# Shaping a minibinder against a DNA polymerase V subunit

The target was the autoproteolytic subunit of translesion error-prone DNA polymerase V from Xanthomonadaceae: MNMRVACGFPSPAEDFQSGPMSLTDLVVRNPTATFYATAEGESMEGFDIHDGDTLVLDRSIDAQDGDICLVVWDGGLLVKQLYARQGTVRLLSGHPDHPPIELGDGEELHVWGVVTWSFRKHFKRKA

The starting binder had 64 residues: QSNEPVLLEEAELKKGAKAYIYQRGDQVYVVVVSKGSVMVVAFADPDVKAQYEQAKELVKVLQQ

In silico complex, binder last:
């Protein structure tokens, strides 16, 4: 009997027995709208996103309050949580040293994509 | 056979930031260098031409 083992997934795993799991199949739902970005810095550690993490982003998802997004801000790219309630828009980090960015009158928010996954490489030496 | 990145474009952004579009093999990526940050963006579309068009779009948005 050929047993196919779905490497430790605790779920209704019967549907995984038809073939090996591809990470691309898991995280890329719309290839033409899917991006990868390397996170840098500590500002998002409150959301368990750390320096060097690889983020998967999807531009086909409309950003909503509470989403983690890659935003175009002040000539750069930032990873922030969107706060959008009652006509107020803020860009939140998960770190106390990085206060919210308040959007004022006439400032427009450019969300490039919504973060759907993050991955962290632990093995660093060349194998 | 080339593992060396090839610089395709360089662009000035606001506030002294810069964007670079590179290609390594079949992968296009954008490096965005801003104050206190470096972000590398890559694309999942398998079509290299489509990746390049997306990279150009990102740079254009960053310049606005």
């Amino acid at each position: 009997m050929n047993m196919r083992v779905a490497c430790g997934f605790p779920s209704p795993a019967e549907d995984f027995q038809s073939g090996p799991m591809s990470l691309t199949d898991l995280v890329v739902r719309n290839p033409t709208a899917t991006f990868y970005a390397t996170a840098e810095g500590e500002s998002m550690e409150g959301f368990d996103i750390h320096d060097g993490d690889t983020l998967v982003l999807d531009r086909s998802i409309d950003a909503q309050d509470g989403d983690i997004c890659l935003v175009v801000w002040d000539g750069g790219l930032l990873v922030k949580q969107l706060y959008a309630r009652q006509g107020t828009v803020r860009l939140l980090s998960g770190h106390p040293d990085h206060p919210p960015i308040e959007l004022g009158d006439g400032e427009e928010l450019h969300v490039w994509g919504v973060v759907t996954w993050s991955f962290r490489k632990h093995f660093k030496r060349k194998a | 056979q080339s593992n060396e990145p090839v610089l395709l474009e360089e662009a000035e952004l606001k506030k002294g930031a810069k964007a670079y579009i590179y290609q390594r093999g079949d992968q296009v990526y954008v490096v965005v260098v801003s104050k206190g940050s470096v972000m590398v963006v890559a694309f999942a579309d398998p079509d290299v031409k489509a990746q390049y068009e997306q990279a150009k779009e990102l740079v254009k948005v960053l310049q606005q």

The site included a target strand around F35 and Y36, a nonpolar patch formed by L70, V72, L77 and W112, and loops bearing R59, D74 and G75. The binder's fourth strand paired with the target strand through backbone hydrogen bonds, while its helix covered part of the patch. All structures and binding outcomes here were computed, and none was measured. Swaps always refer to the binder, and each mutant was built from the running best and compared with it.

## The paired strand and its flanks

L13F+K15E+A42V was computed to be favorable and became the running best. F13 lay more fully against target G75, and V42, in the paired strand, kept its contacts with target Y36. E15 traded a salt bridge with target D74 for a like-charge encounter, but binder K35 took over the bridge. No swap could be credited alone.

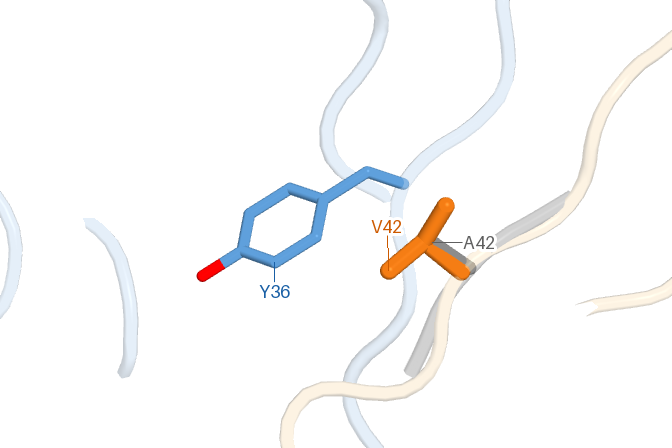
A42V beside target Y36, with the old side chain gray, the new one orange and target residues blue. Dashes in these pictures mark polar contacts in a single prediction; the text counts only contacts that most of the models share.

With V40I+D45E+Q54E, predicted affinity was far lower. V40 had hydrogen-bonded to target T38, loop residue D45 had held target P31 and T32, and helix residue Q54 had grazed the target. No reliable pose emerged to show what replaced these contacts.

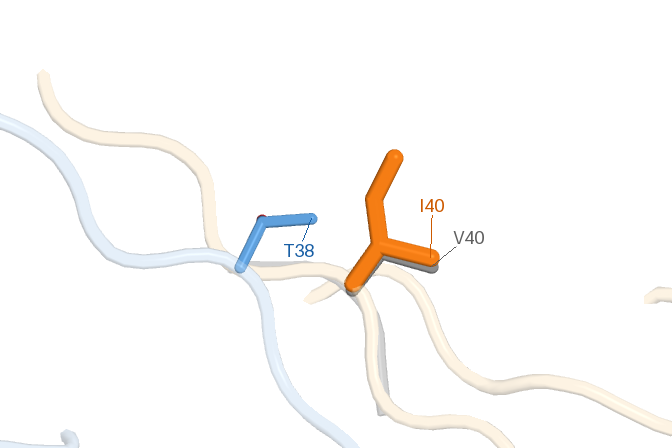
V40I near target T38.

S34T+A44H+L62D also made the modelled interaction far weaker, leaving its geometry uncertain. A44 had nestled against target T34 and Y36, and L62 against target G76 and L77. Histidine may have crowded the first spot, or aspartate brought charge into the second.

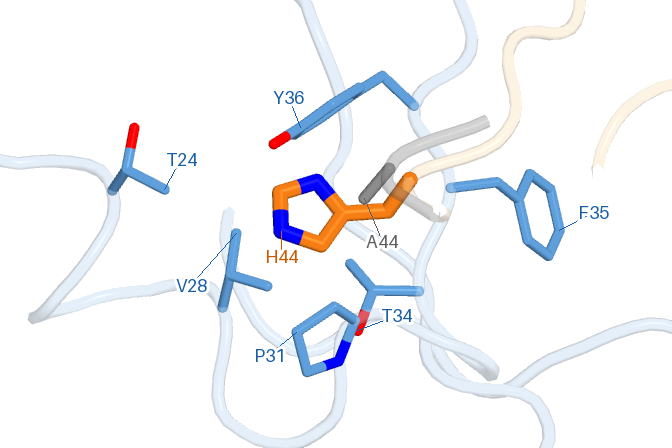
A44H, overlaid on the earlier design's pose, near target V28, P31, T34 and Y36.

F13A+K35Y+M39L scored below the running best in the prediction. A13 only brushed target G75, and Y35 gave up the salt bridge to target D74. In the paired strand, L39 kept target A37 and L77 but missed L70, perhaps because leucine lacks methionine's reach.

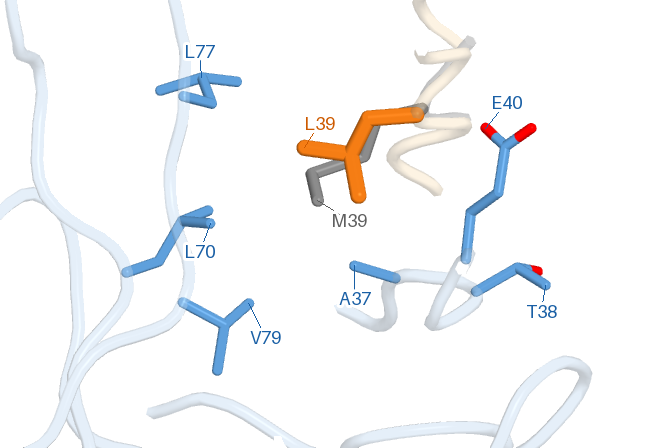
M39L near target A37, L70 and L77.

Predicted affinity fell steeply for V40A+V41T+D45E, which could not be placed reliably. V41 had rested against target F35, so threonine's hydroxyl may have suited that aromatic neighbor poorly, though the other swaps could equally have been responsible.

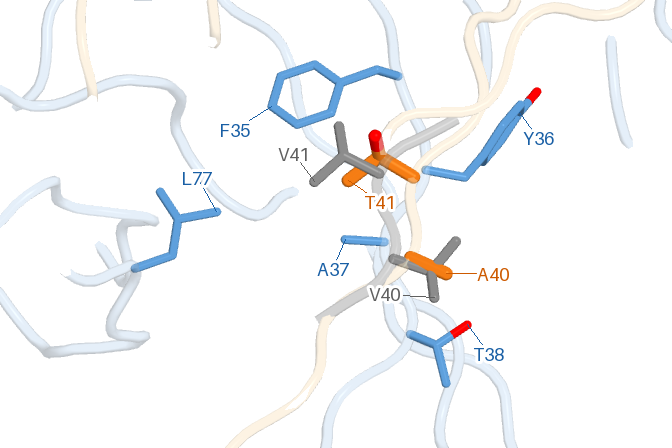
V41T and V40A near target F35, T38 and L77.

## The helix and the loop before it

Q54E alone was computed to be strongly unfavorable. Glutamine had lightly touched target T32 and W112, whereas glutamate formed a salt bridge with target R59. The contacts did not explain the loss, a reminder that a new ion pair guarantees nothing. This swap might also have sufficed to spoil V40I+D45E+Q54E.

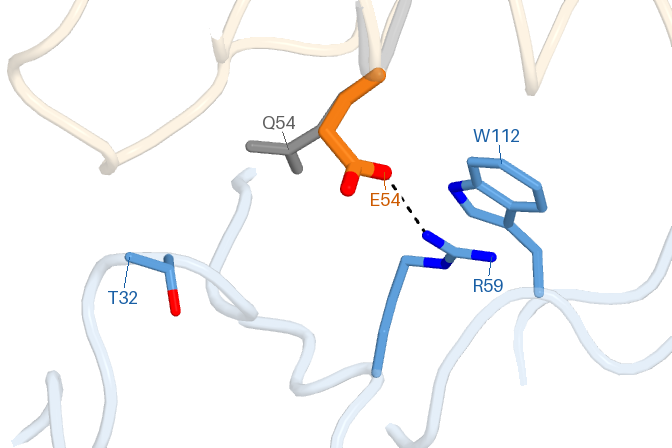
Q54E near target T32, R59 and W112.

K60E left predicted affinity essentially unchanged and was not kept. Neither side chain made lasting contact with the target, which probably explained why this helix position tolerated a charge reversal.

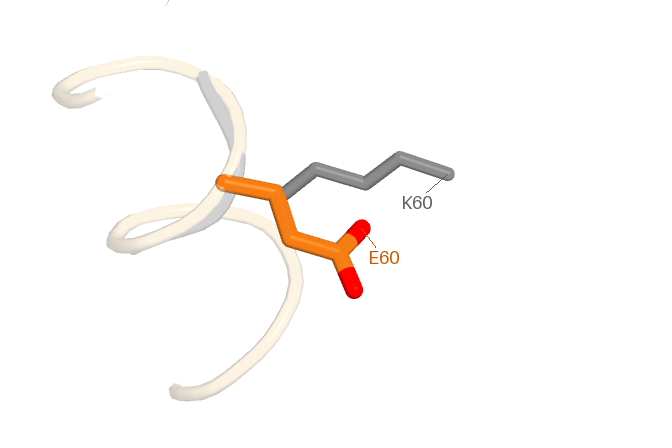
K60E, with no target residue close enough to draw.

For S34T+A44L+D45E, the modelled interaction was much weaker, with no dependable pose. S34 had only skimmed target G75 and G76, while A44 and D45 had supplied backbone hydrogen bonds at the end of the strand pairing. Every mutant carrying D45E had lost its pose, but none had isolated that swap.

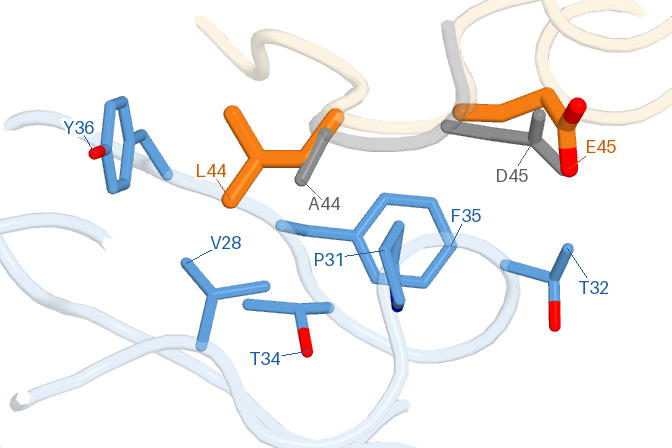
A44L and D45E near target V28, P31, T32 and T34.

V42A+A44L+E57R was predicted to score far below the running best. A42 no longer leaned on target Y36, although L44 kept its contacts and added target V28. In the helix, R57 replaced a salt bridge to target R59 with two nearby positive charges, a plausible source of the loss.

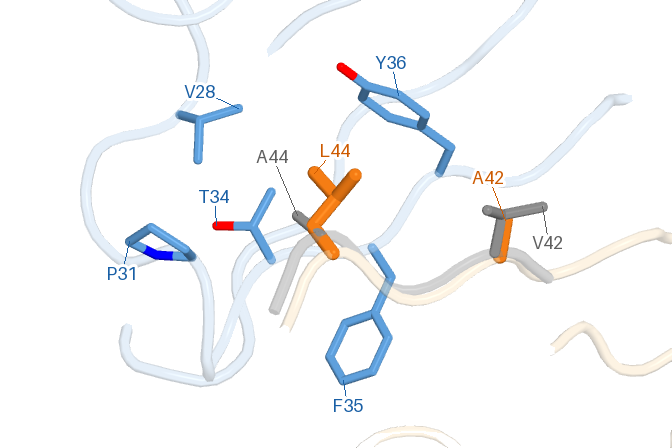
A44L and V42A near target V28, T34 and Y36.

## Along the strand and around the D74 loop

Predicted affinity rose with E15K+V40I+V42W, which became the running best. K15 reclaimed the salt bridge to target D74 from binder K35, and I40 preserved the hydrogen bonds to target T38. Where valine had met only target Y36, W42 also covered A37, T38 and T54. Its broad ring probably helped, although the three swaps were not separated.

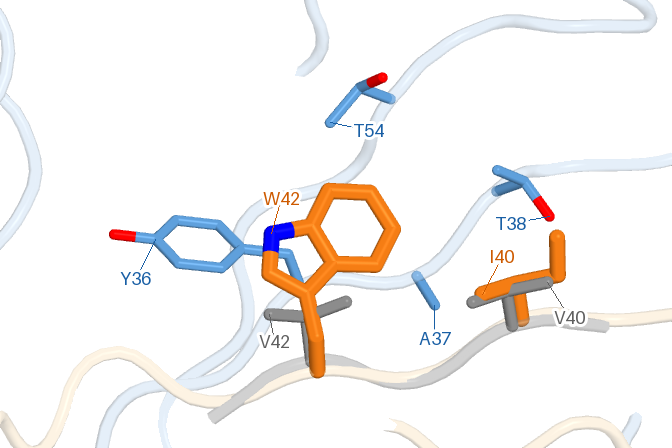
V42W and V40I near target Y36, A37, T38 and T54.

F13Y+S37N+F43Y was computed to be about neutral and was set aside. Y13 added a hydrogen bond to the backbone of target G75, but binder K15 lost its salt bridge, possibly offsetting it. N37 remained peripheral, and Y43 met target F35 as phenylalanine had.

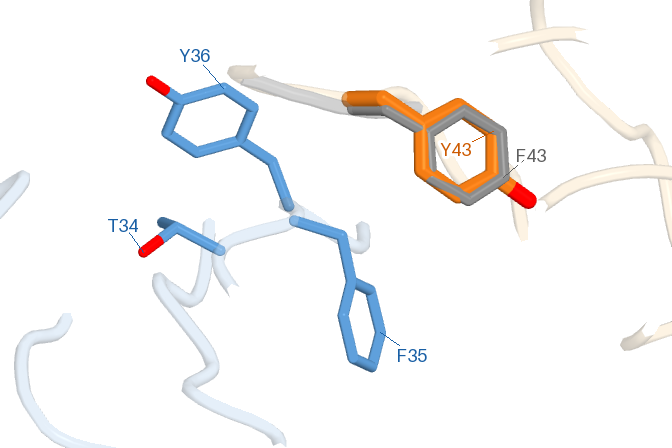
F43Y near target T34, F35 and Y36.

The modelled interaction weakened sharply with F43Y+E57N+L62K. N57 lost both the salt bridge to target R59 and contact with target W112, while K62 left target G76 and L77. Binder D45 also let go of the target. Since F43Y had been tolerated in the previous mutant, the helix swaps were the likelier cause.

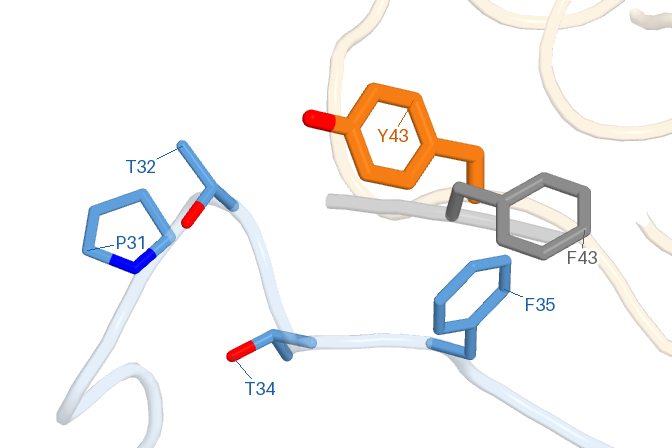
F43Y near target P31, T32 and F35.

F13N raised predicted affinity on its own and was carried forward as the running best. In the first strand, asparagine replaced the ring's contact with target G75 by a hydrogen bond to its backbone. Binder K15 also reached G75 while keeping its salt bridge, although L62 lost target L77. Because Y13 had bonded to the same backbone without a net gain, a compact donor that left room for K15 may have been the advantage.

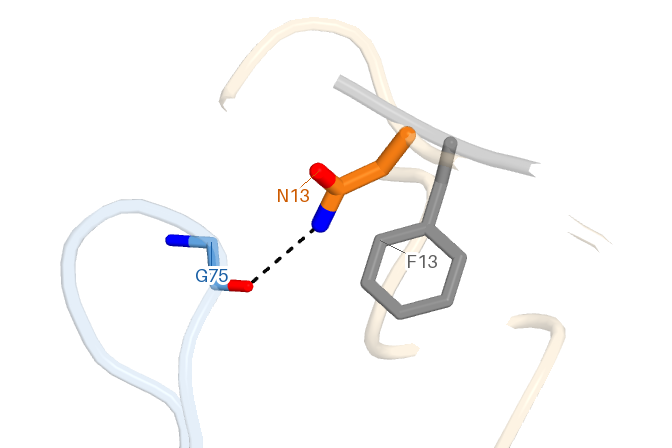
F13N beside target G75.

## Side chains of the fourth strand and beyond

K15P+W42E+E57G was computed to be unfavorable. P15 and G57 made no lasting target contacts, removing the salt bridges to target D74 and R59. E42 held target Y36 but gave up the rest of tryptophan's footprint.

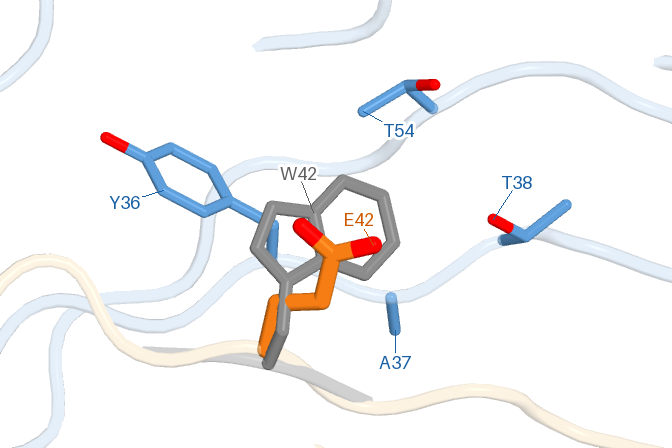
W42E near target Y36, A37, T38 and T54.

V38N+M39R+W42Y gave much lower predicted affinity. N38 gained a backbone hydrogen bond to target E40, but R39 lost target A37 and L70, plausibly because a charged group suited that nonpolar surface badly. Y42, though aromatic, touched only target Y36.

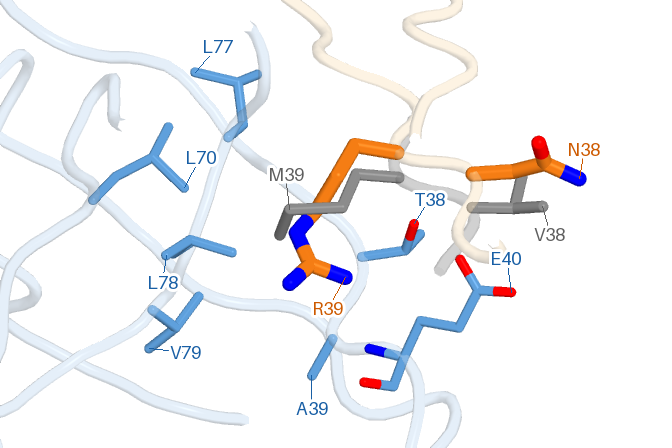
M39R and V38N near target E40, L70 and L77.

In the prediction, D26E+W42E+K56R scored below the running best. Positions 26 and 56 stayed clear of the target before and after, which pointed to W42E. Glutamate again lost target A37, T38 and T54, and neighboring binder I40 lost a hydrogen bond to T38.

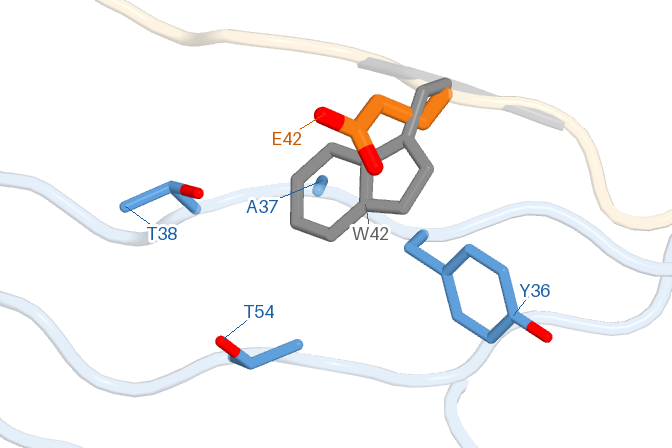
W42E beside target Y36, A37, T38 and T54.

A17N+S37N+I40M made little difference to the modelled interaction and was not adopted. N17, in the second strand, gained a hydrogen bond to the backbone of target G75, while binder K15 lost touch with that glycine. N37 stayed marginal, and M40 kept the strand pairing but shed another hydrogen bond to target T38. Gains and losses may have cancelled.

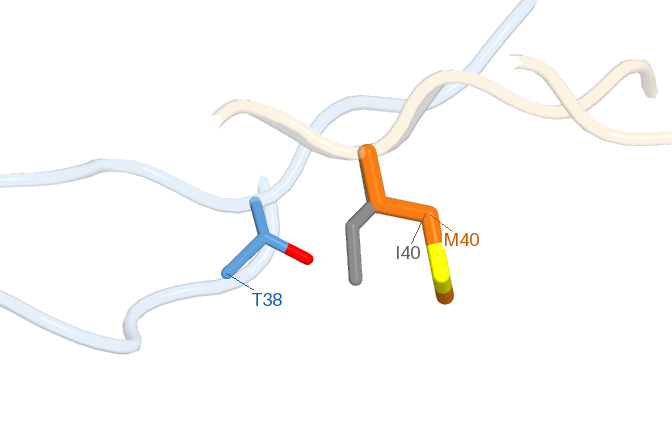
I40M near target T38.

## What this target wants

The best design overall was the F13N mutant, which differed from the start by L13N+V40I+A42W. Its predicted affinity was far higher than the start's, and its interface was modelled with confidence: QSNEPVLLEEAENKKGAKAYIYQRGDQVYVVVVSKGSVMIVWFADPDVKAQYEQAKELVKVLQQ

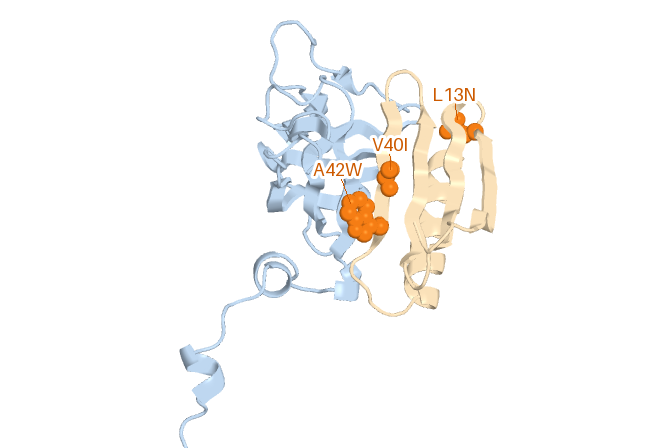
The final complex, with the target pale blue, the binder pale orange and side chains differing from the start shown as orange spheres.

The predictions favored a binder strand paired with target T34 to T38 through the backbones of positions 40, 42 and 44. Along it, they favored tryptophan at 42 for breadth, methionine at 39 to reach target L70, and nonpolar V41 and an aromatic residue at 43 against target F35. Position 40 accommodated valine, isoleucine or methionine. A44 and D45 seemed best left alone, although neither was changed in isolation.

At the target's D74 loop, the predictions favored a small hydrogen-bond donor at binder position 13, with lysine at 15 supplying the salt bridge. On the binder's helix, they favored acidic E57 opposite target R59 and nonpolar L58, V61 and L62 over the patch. The clearest swap to avoid was Q54E. Charge at 39 or 62, loss of the acid at 57 and replacement of W42 also accompanied weaker predicted binding, though always alongside other swaps.